# Designing a nanobody against the ribosome silencing factor of Entomospira

The target is the ribosome silencing factor from Entomospira: MVDTPKKSLIKEVTLQLTHLFNDLQLQDITALDISAQCSWCDVIIVATYTSENQAKTVLQEAKSILYQSDFSTQPHSKMPQSKWFVLDAYDIVIHLLSSDERSFYKIEDMWHQGICLYPQDDHVEEN

The starting nanobody, numbered sequentially along its chain like the target: QVQLQESGGGLVQAGGSLRLSCAASGNIDSKHKKGWYRQAPGKEREFVAAILQYGSTLYADSVKGRFTISRDNAKNTVYLQMNSLKPEDTAVYYCASVEVDYWGQGTQVTVSS

Every structure and every effect on binding described here is a computer prediction, not a measurement.

## 1. What happens when CDR2 and CDR3 change together?

With asparagine in place of the nanobody's Gln53 in CDR2, and tyrosine and glutamine in place of Ser97 and Val98 in CDR3, computed binding goes down. Neither this variant nor the starting design has a dependable pose on the target, so contacts cannot explain the drop. The starting design remains the current lead.

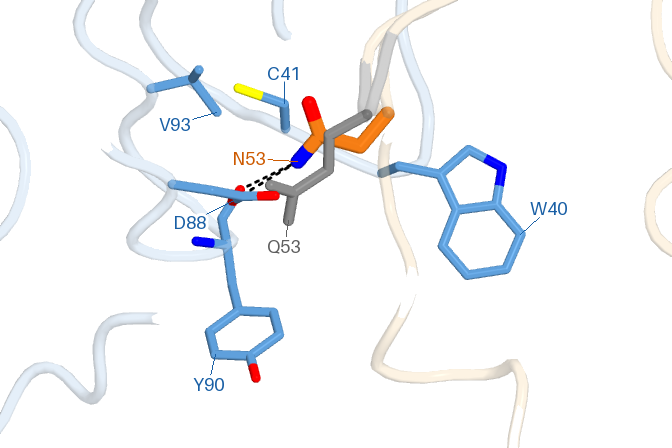
Asparagine in place of Gln53, with the old binder laid onto the new pose near target Trp40, Asp88 and Tyr90; in close-ups, old side chains are gray, new ones orange and target residues blue. These views use one predicted model apiece and draw its polar contacts as dashes; the text counts only contacts that most of the models share.

## 2. Do slightly bulkier side chains at 56 and 98 matter?

Threonine in place of Ser56 and isoleucine in place of Val98 leave predicted binding about the same. Each adds just one carbon, and the nanobody's placement stays uncertain. Neither substitution is kept.

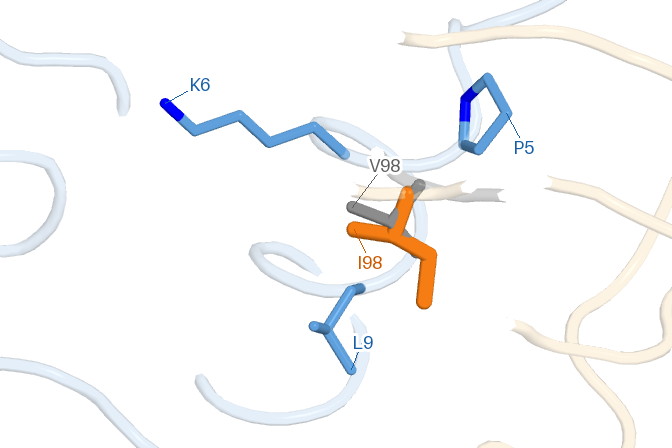
Isoleucine in place of Val98, with target Pro5, Lys6 and Leu9.

## 3. What if an acidic side chain moves along CDR3?

Alanine in place of Asp101 and aspartate in place of Tyr102, together with glutamine in place of Leu58 in CDR2, are expected to hurt. The negative charge shifts by one position and two largely hydrophobic side chains disappear, but without a reliable pose the cause is unclear. The current lead stays.

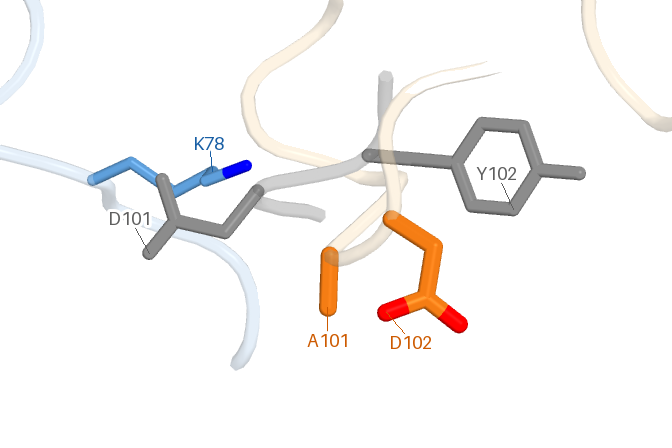
Alanine in place of Asp101 and aspartate in place of Tyr102, with the old binder laid onto the new pose near target Lys78.

## 4. How do histidine and leucine fare in CDR2?

The variant with histidine in place of Gln53 and leucine in place of Ser56 is expected to be a weaker binder. It has no settled position on the target either, so there are no trustworthy contacts to interpret, and it is set aside.

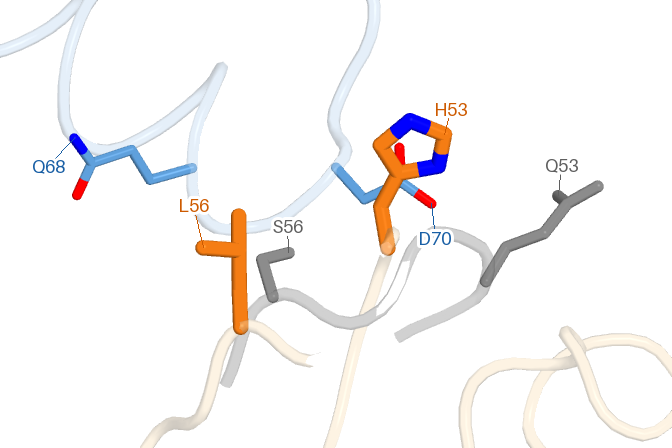
Leucine in place of Ser56 and histidine in place of Gln53, with target Gln68 and Asp70.

## 5. What does a larger ring do at position 102?

With tryptophan in place of Tyr102, computed binding is essentially unchanged. The new CDR3 side chain only grazes the target's Pro5, which suggests that little of its extra surface is used. Tyrosine stays.

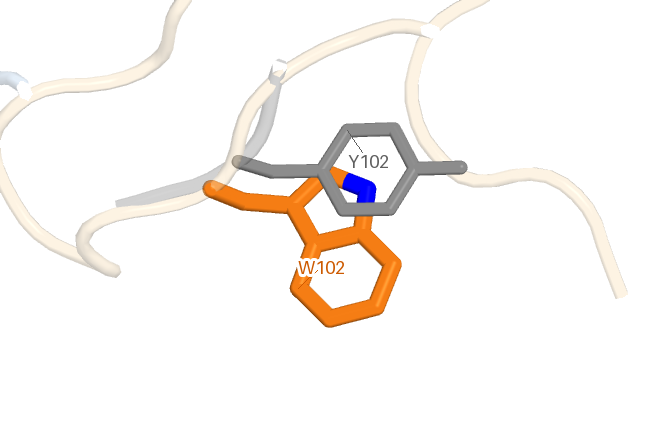
Tryptophan in place of Tyr102, with no target residue close enough to draw.

## 6. How about conservative substitutions at 52 and 101?

Isoleucine in place of Leu52 and glutamate in place of Asp101 are expected to hurt. Both preserve the chemistry while altering the shape, one by moving a branch and the other by lengthening an acid. The pose is still too uncertain to show why that matters, and both are dropped.

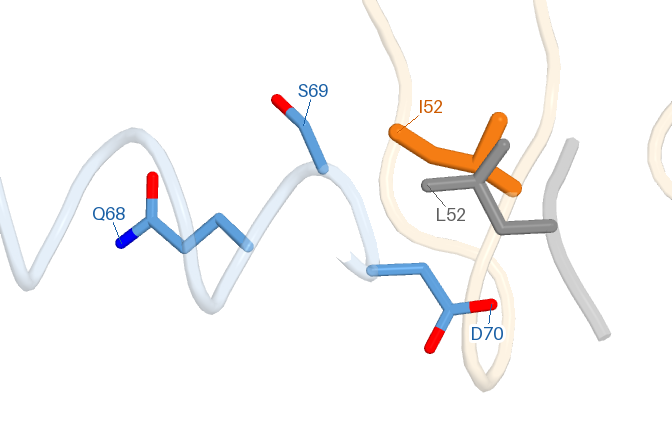
Isoleucine in place of Leu52, with target Gln68, Ser69 and Asp70.

## 7. What about an aromatic ring at position 52?

With phenylalanine in place of Leu52, the nanobody is expected to be a stronger binder. A confident pose now appears, with this CDR2 ring resting against the target's Leu9, Ser69 and Asp70.

Leu9 lies in a helix near the target's N-terminus, while Ser69 and Asp70 sit where another helix gives way to a loop. A broad, flat ring plausibly spans these segments better than leucine does. As the only substitution, it earns the credit, and this variant becomes the current lead.

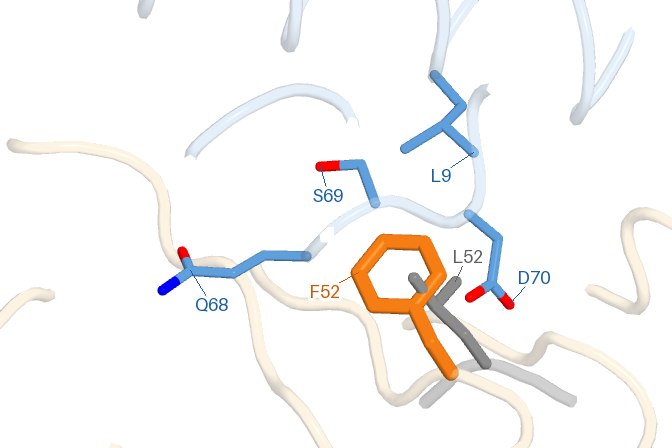
Phenylalanine in place of Leu52, with target Leu9, Gln68, Ser69 and Asp70.

## 8. What if positions 52, 58 and 98 turn polar?

With serine in place of Phe52, asparagine in place of Leu58 and glutamine in place of Val98, computed binding goes down sharply. In the current lead, Phe52 covers the target's Leu9, Ser69 and Asp70, Leu58 leans on its Gln16, and Val98 meets its Lys6 and Leu9.

The variant loses that well-defined pose and is discarded. Removing so much hydrophobic packing is a likely cause, though the blame cannot be divided among the substitutions.

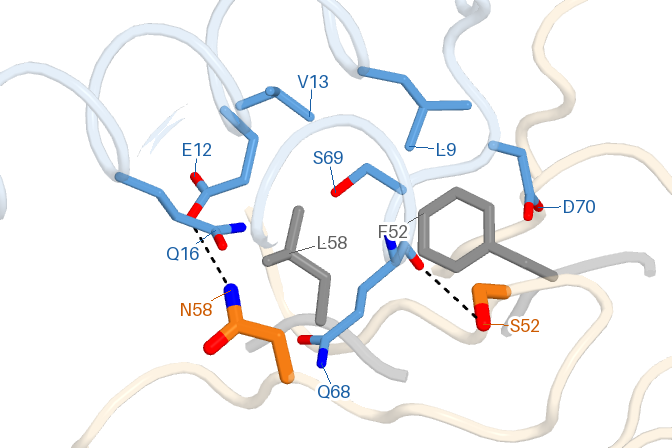
Serine in place of Phe52 and asparagine in place of Leu58, with target residues including Leu9, Gln16, Ser69 and Asp70.

## 9. How do tyrosine, arginine and glycine work together?

Tyrosine in place of Phe52, arginine in place of Tyr59 and glycine in place of Val98 are expected to hurt badly. The pose becomes unreliable, taking with it the packing at 52 and 98 and a hydrogen bond from Tyr59's backbone to the target's Gln16.

Glycine has no side chain to lay against the target's Lys6 and Leu9, which may be enough to explain the result. Tyrosine at 52 therefore cannot be judged separately. The current lead stands.

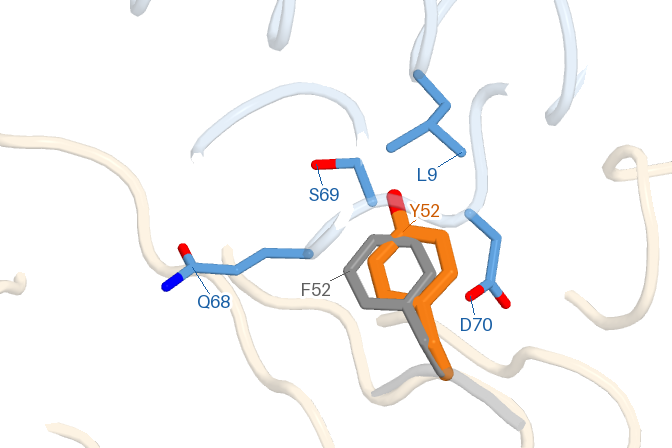
Tyrosine in place of Phe52, with the variant laid onto the earlier pose beside target Leu9, Gln68, Ser69 and Asp70.

## 10. What if positions 54, 59 and 101 become more hydrophobic?

The variant with phenylalanine in place of Tyr54, isoleucine in place of Tyr59 and tyrosine in place of Asp101 is expected to be a much weaker binder. It no longer docks convincingly and is not kept.

Tyr54 only brushes the target's Asp70, and Tyr59 bonds to Gln16 through its backbone. Asp101, however, sits against the target's Thr4 and hydrogen-bonds to the backbone of Lys6. That makes its replacement a natural suspect, although this variant does not isolate it.

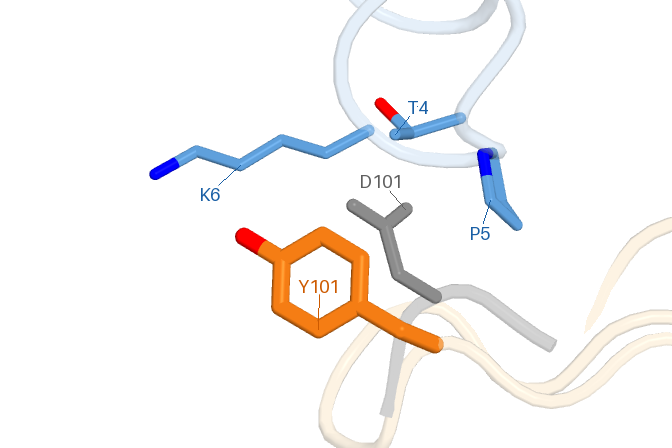
Tyrosine in place of Asp101, with target Thr4, Pro5 and Lys6.

## 11. What do arginines do at positions 33 and 53?

With arginine in place of both Lys33 in CDR1 and Gln53 in CDR2, computed binding goes up. Lys33 lay against the target's Asp70 alone, whereas Arg33 also reaches Leu9 and hydrogen-bonds to the backbone of Ser69. Position 53 keeps its backbone hydrogen bond to Asp70, and Phe52 gains contact with the target's Gln68.

Arginine's longer reach and flat, hydrogen-bonding tip may suit this spot, and extra positive charge could complement Asp70. The pair shares the credit and joins the current lead.

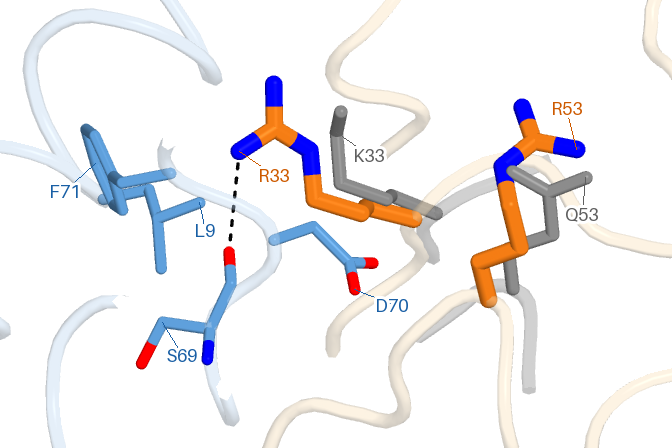
Arginine in place of Lys33 and Gln53, with target Leu9, Ser69, Asp70 and Phe71.

## 12. Can an amide stand in for the acid at 101?

Glutamine in place of Asp101 is expected to hurt. The aspartate nestles against the target's Thr4 and hydrogen-bonds both to it and to the backbone of Lys6. Glutamine loses these bonds and merely skims Thr4, Pro5 and Lys6.

A short, charged carboxylate seems better placed to accept hydrogen bonds here, where the target's N-terminal loop enters a helix. Asp101 stays.

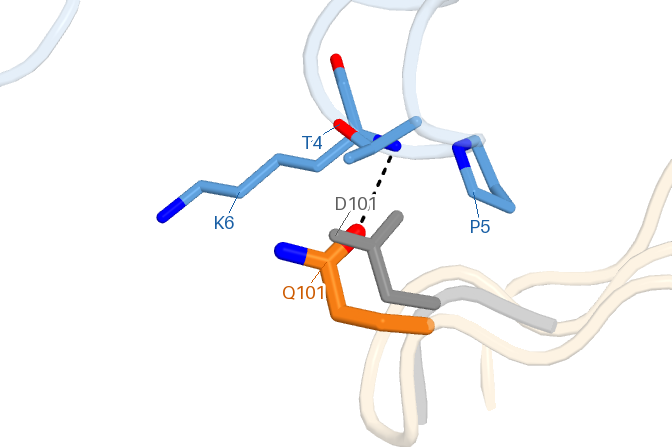
Glutamine in place of Asp101, with target Thr4, Pro5 and Lys6.

## 13. What comes of a substitution in each CDR?

Isoleucine in place of Ser30, arginine in place of Tyr54 and isoleucine in place of Val98 are expected to help. Where Tyr54 hardly met the target's Asp70, Arg54 forms a salt bridge with it, and also packs against and hydrogen-bonds to Tyr67. Ile98 adds the target's Pro5 to valine's contacts with Lys6 and Leu9. Position 30 has no lasting contact either way.

The nanobody's Tyr37 and Asp101 also settle against Pro5, while Trp103 loses a hydrogen bond to the backbone of the target's Asp3. Ile98 brought no evident gain in variant 2, but that background lacked a firm pose. No single substitution can claim this result, and all three are carried forward.

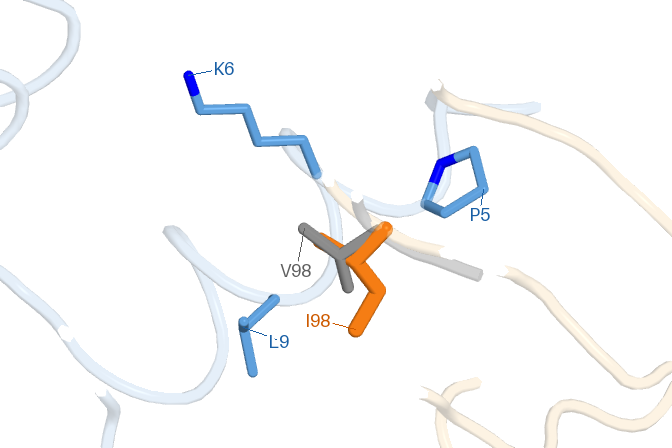
Isoleucine in place of Val98, with target Pro5, Lys6 and Leu9.

## 14. How much does charge matter at 33 and 54?

With asparagine in place of Arg33 and aspartate in place of Arg54, computed binding goes down steeply. Both arginines contact the target's Asp70, with Arg33 also holding Leu9 and Ser69, and Arg54 holding Tyr67.

The variant has no dependable pose. Shorter side chains probably cannot reach these partners, and Asp54 could repel Asp70. The current lead keeps its arginines.

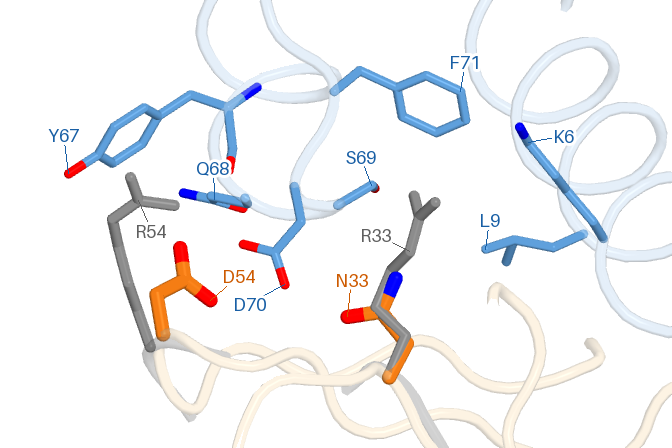
Asparagine in place of Arg33 and aspartate in place of Arg54, with the variant laid onto the earlier pose near target Leu9, Tyr67, Ser69 and Asp70.

## 15. What does tyrosine at 101 do by itself?

Tyrosine in place of Asp101 is expected to make a far weaker binder. The ring still touches the target's Thr4, but the hydrogen bonds to Thr4 and the Lys6 backbone vanish, as does the packing on Pro5. As with glutamine, a larger, neutral side chain apparently cannot reproduce aspartate's fit, so Asp101 is retained.

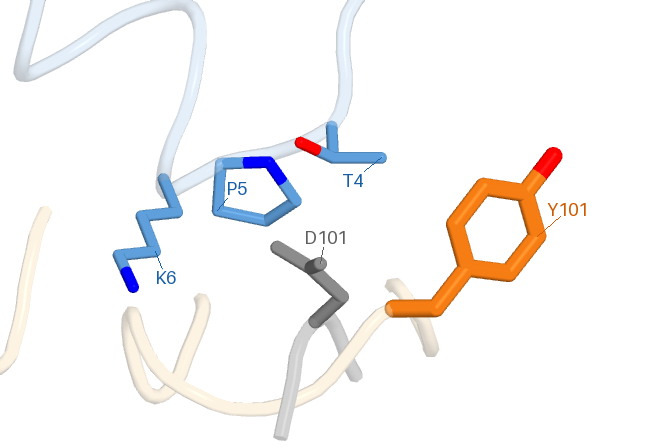
Tyrosine in place of Asp101, with target Thr4, Pro5 and Lys6.

## 16. Do the lysines at 31 and 34 matter?

With arginine in place of Lys31 and methionine in place of Lys34, computed binding goes up. Neither CDR1 position touches the target consistently, before or after, so contacts do not explain the gain. An indirect effect on the loop's shape is possible but unproven. Both substitutions enter the current lead.

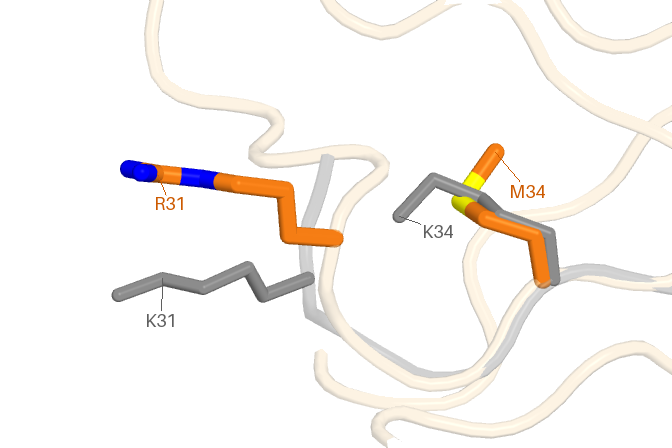
Arginine in place of Lys31 and methionine in place of Lys34, with no target residue close enough to draw.

## 17. What follows from reshaping positions 56, 59 and 98?

Isoleucine in place of Ser56, asparagine in place of Tyr59 and tyrosine in place of Ile98 are expected to hurt. Ile56 touches the target's Gln68 but cannot make serine's hydrogen bond to its backbone. Asn59 loses Tyr59's faint contact with target Glu12 and Gln16, and Tyr98 keeps Pro5 and Leu9 but lets go of Lys6. The nanobody's Tyr37 also loses its packing and hydrogen bond with Pro5.

There are compensations. Arg54, Asp101 and Trp103 gain hydrogen bonds to the target's Tyr67, Thr4 and Asp3, respectively, and Arg33 no longer sits close to the like charge of Lys6. The losses seem to outweigh them, and the current lead stays.

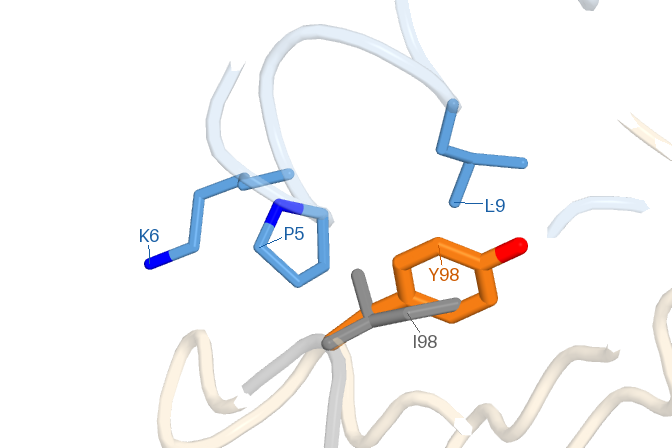
Tyrosine in place of Ile98, with target Pro5, Lys6 and Leu9.

## What does this target want from a binder?

The best design overall is variant 16, which carries Ile30, Arg31, Arg33, Met34, Phe52, Arg53, Arg54 and Ile98. It has a confident modelled interface and is expected to be a much stronger binder than the starting nanobody.

Its sequence: QVQLQESGGGLVQAGGSLRLSCAASGNIDIRHRMGWYRQAPGKEREFVAAIFRRGSTLYADSVKGRFTISRDNAKNTVYLQMNSLKPEDTAVYYCASIEVDYWGQGTQVTVSS

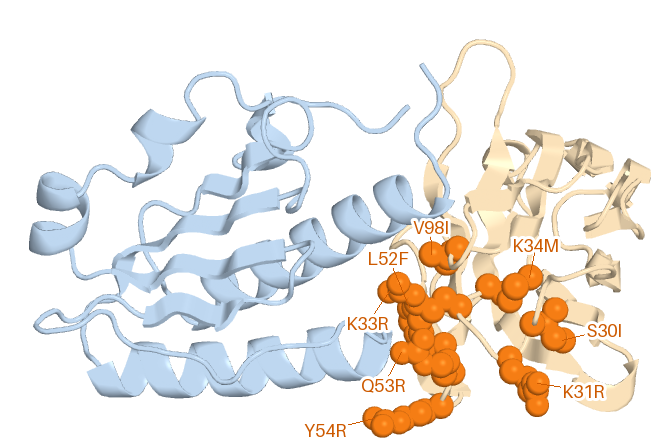
The whole final complex, with the target pale blue, the binder pale orange and side chains that differ from the start as orange spheres.

At the centre, the predictions favor phenylalanine at nanobody position 52, joining the target's Leu9 to Gln68, Ser69 and Asp70. Around it they favor arginines: Arg33 bonding to the Ser69 backbone, Arg53 against Asp70, and Arg54 on Tyr67. Ser56 adds a hydrogen bond to the Gln68 backbone.

Near the target's N-terminus, they favor aspartate at 101, bonded to the Lys6 backbone, and a branched hydrophobic side chain at 98, covering Pro5, Lys6 and Leu9. Leu58 and framework Phe47 lie further along that helix, while framework Tyr37, Arg45 and Trp103 contact the stretch from the target's Val2 to Ser8.

The clearest thing to avoid is a larger, neutral side chain at 101. The predictions also disfavor small or polar replacements at 52, 58 and 98, and trading the arginines near Asp70 for short neutral or acidic residues, though that evidence comes from combined substitutions.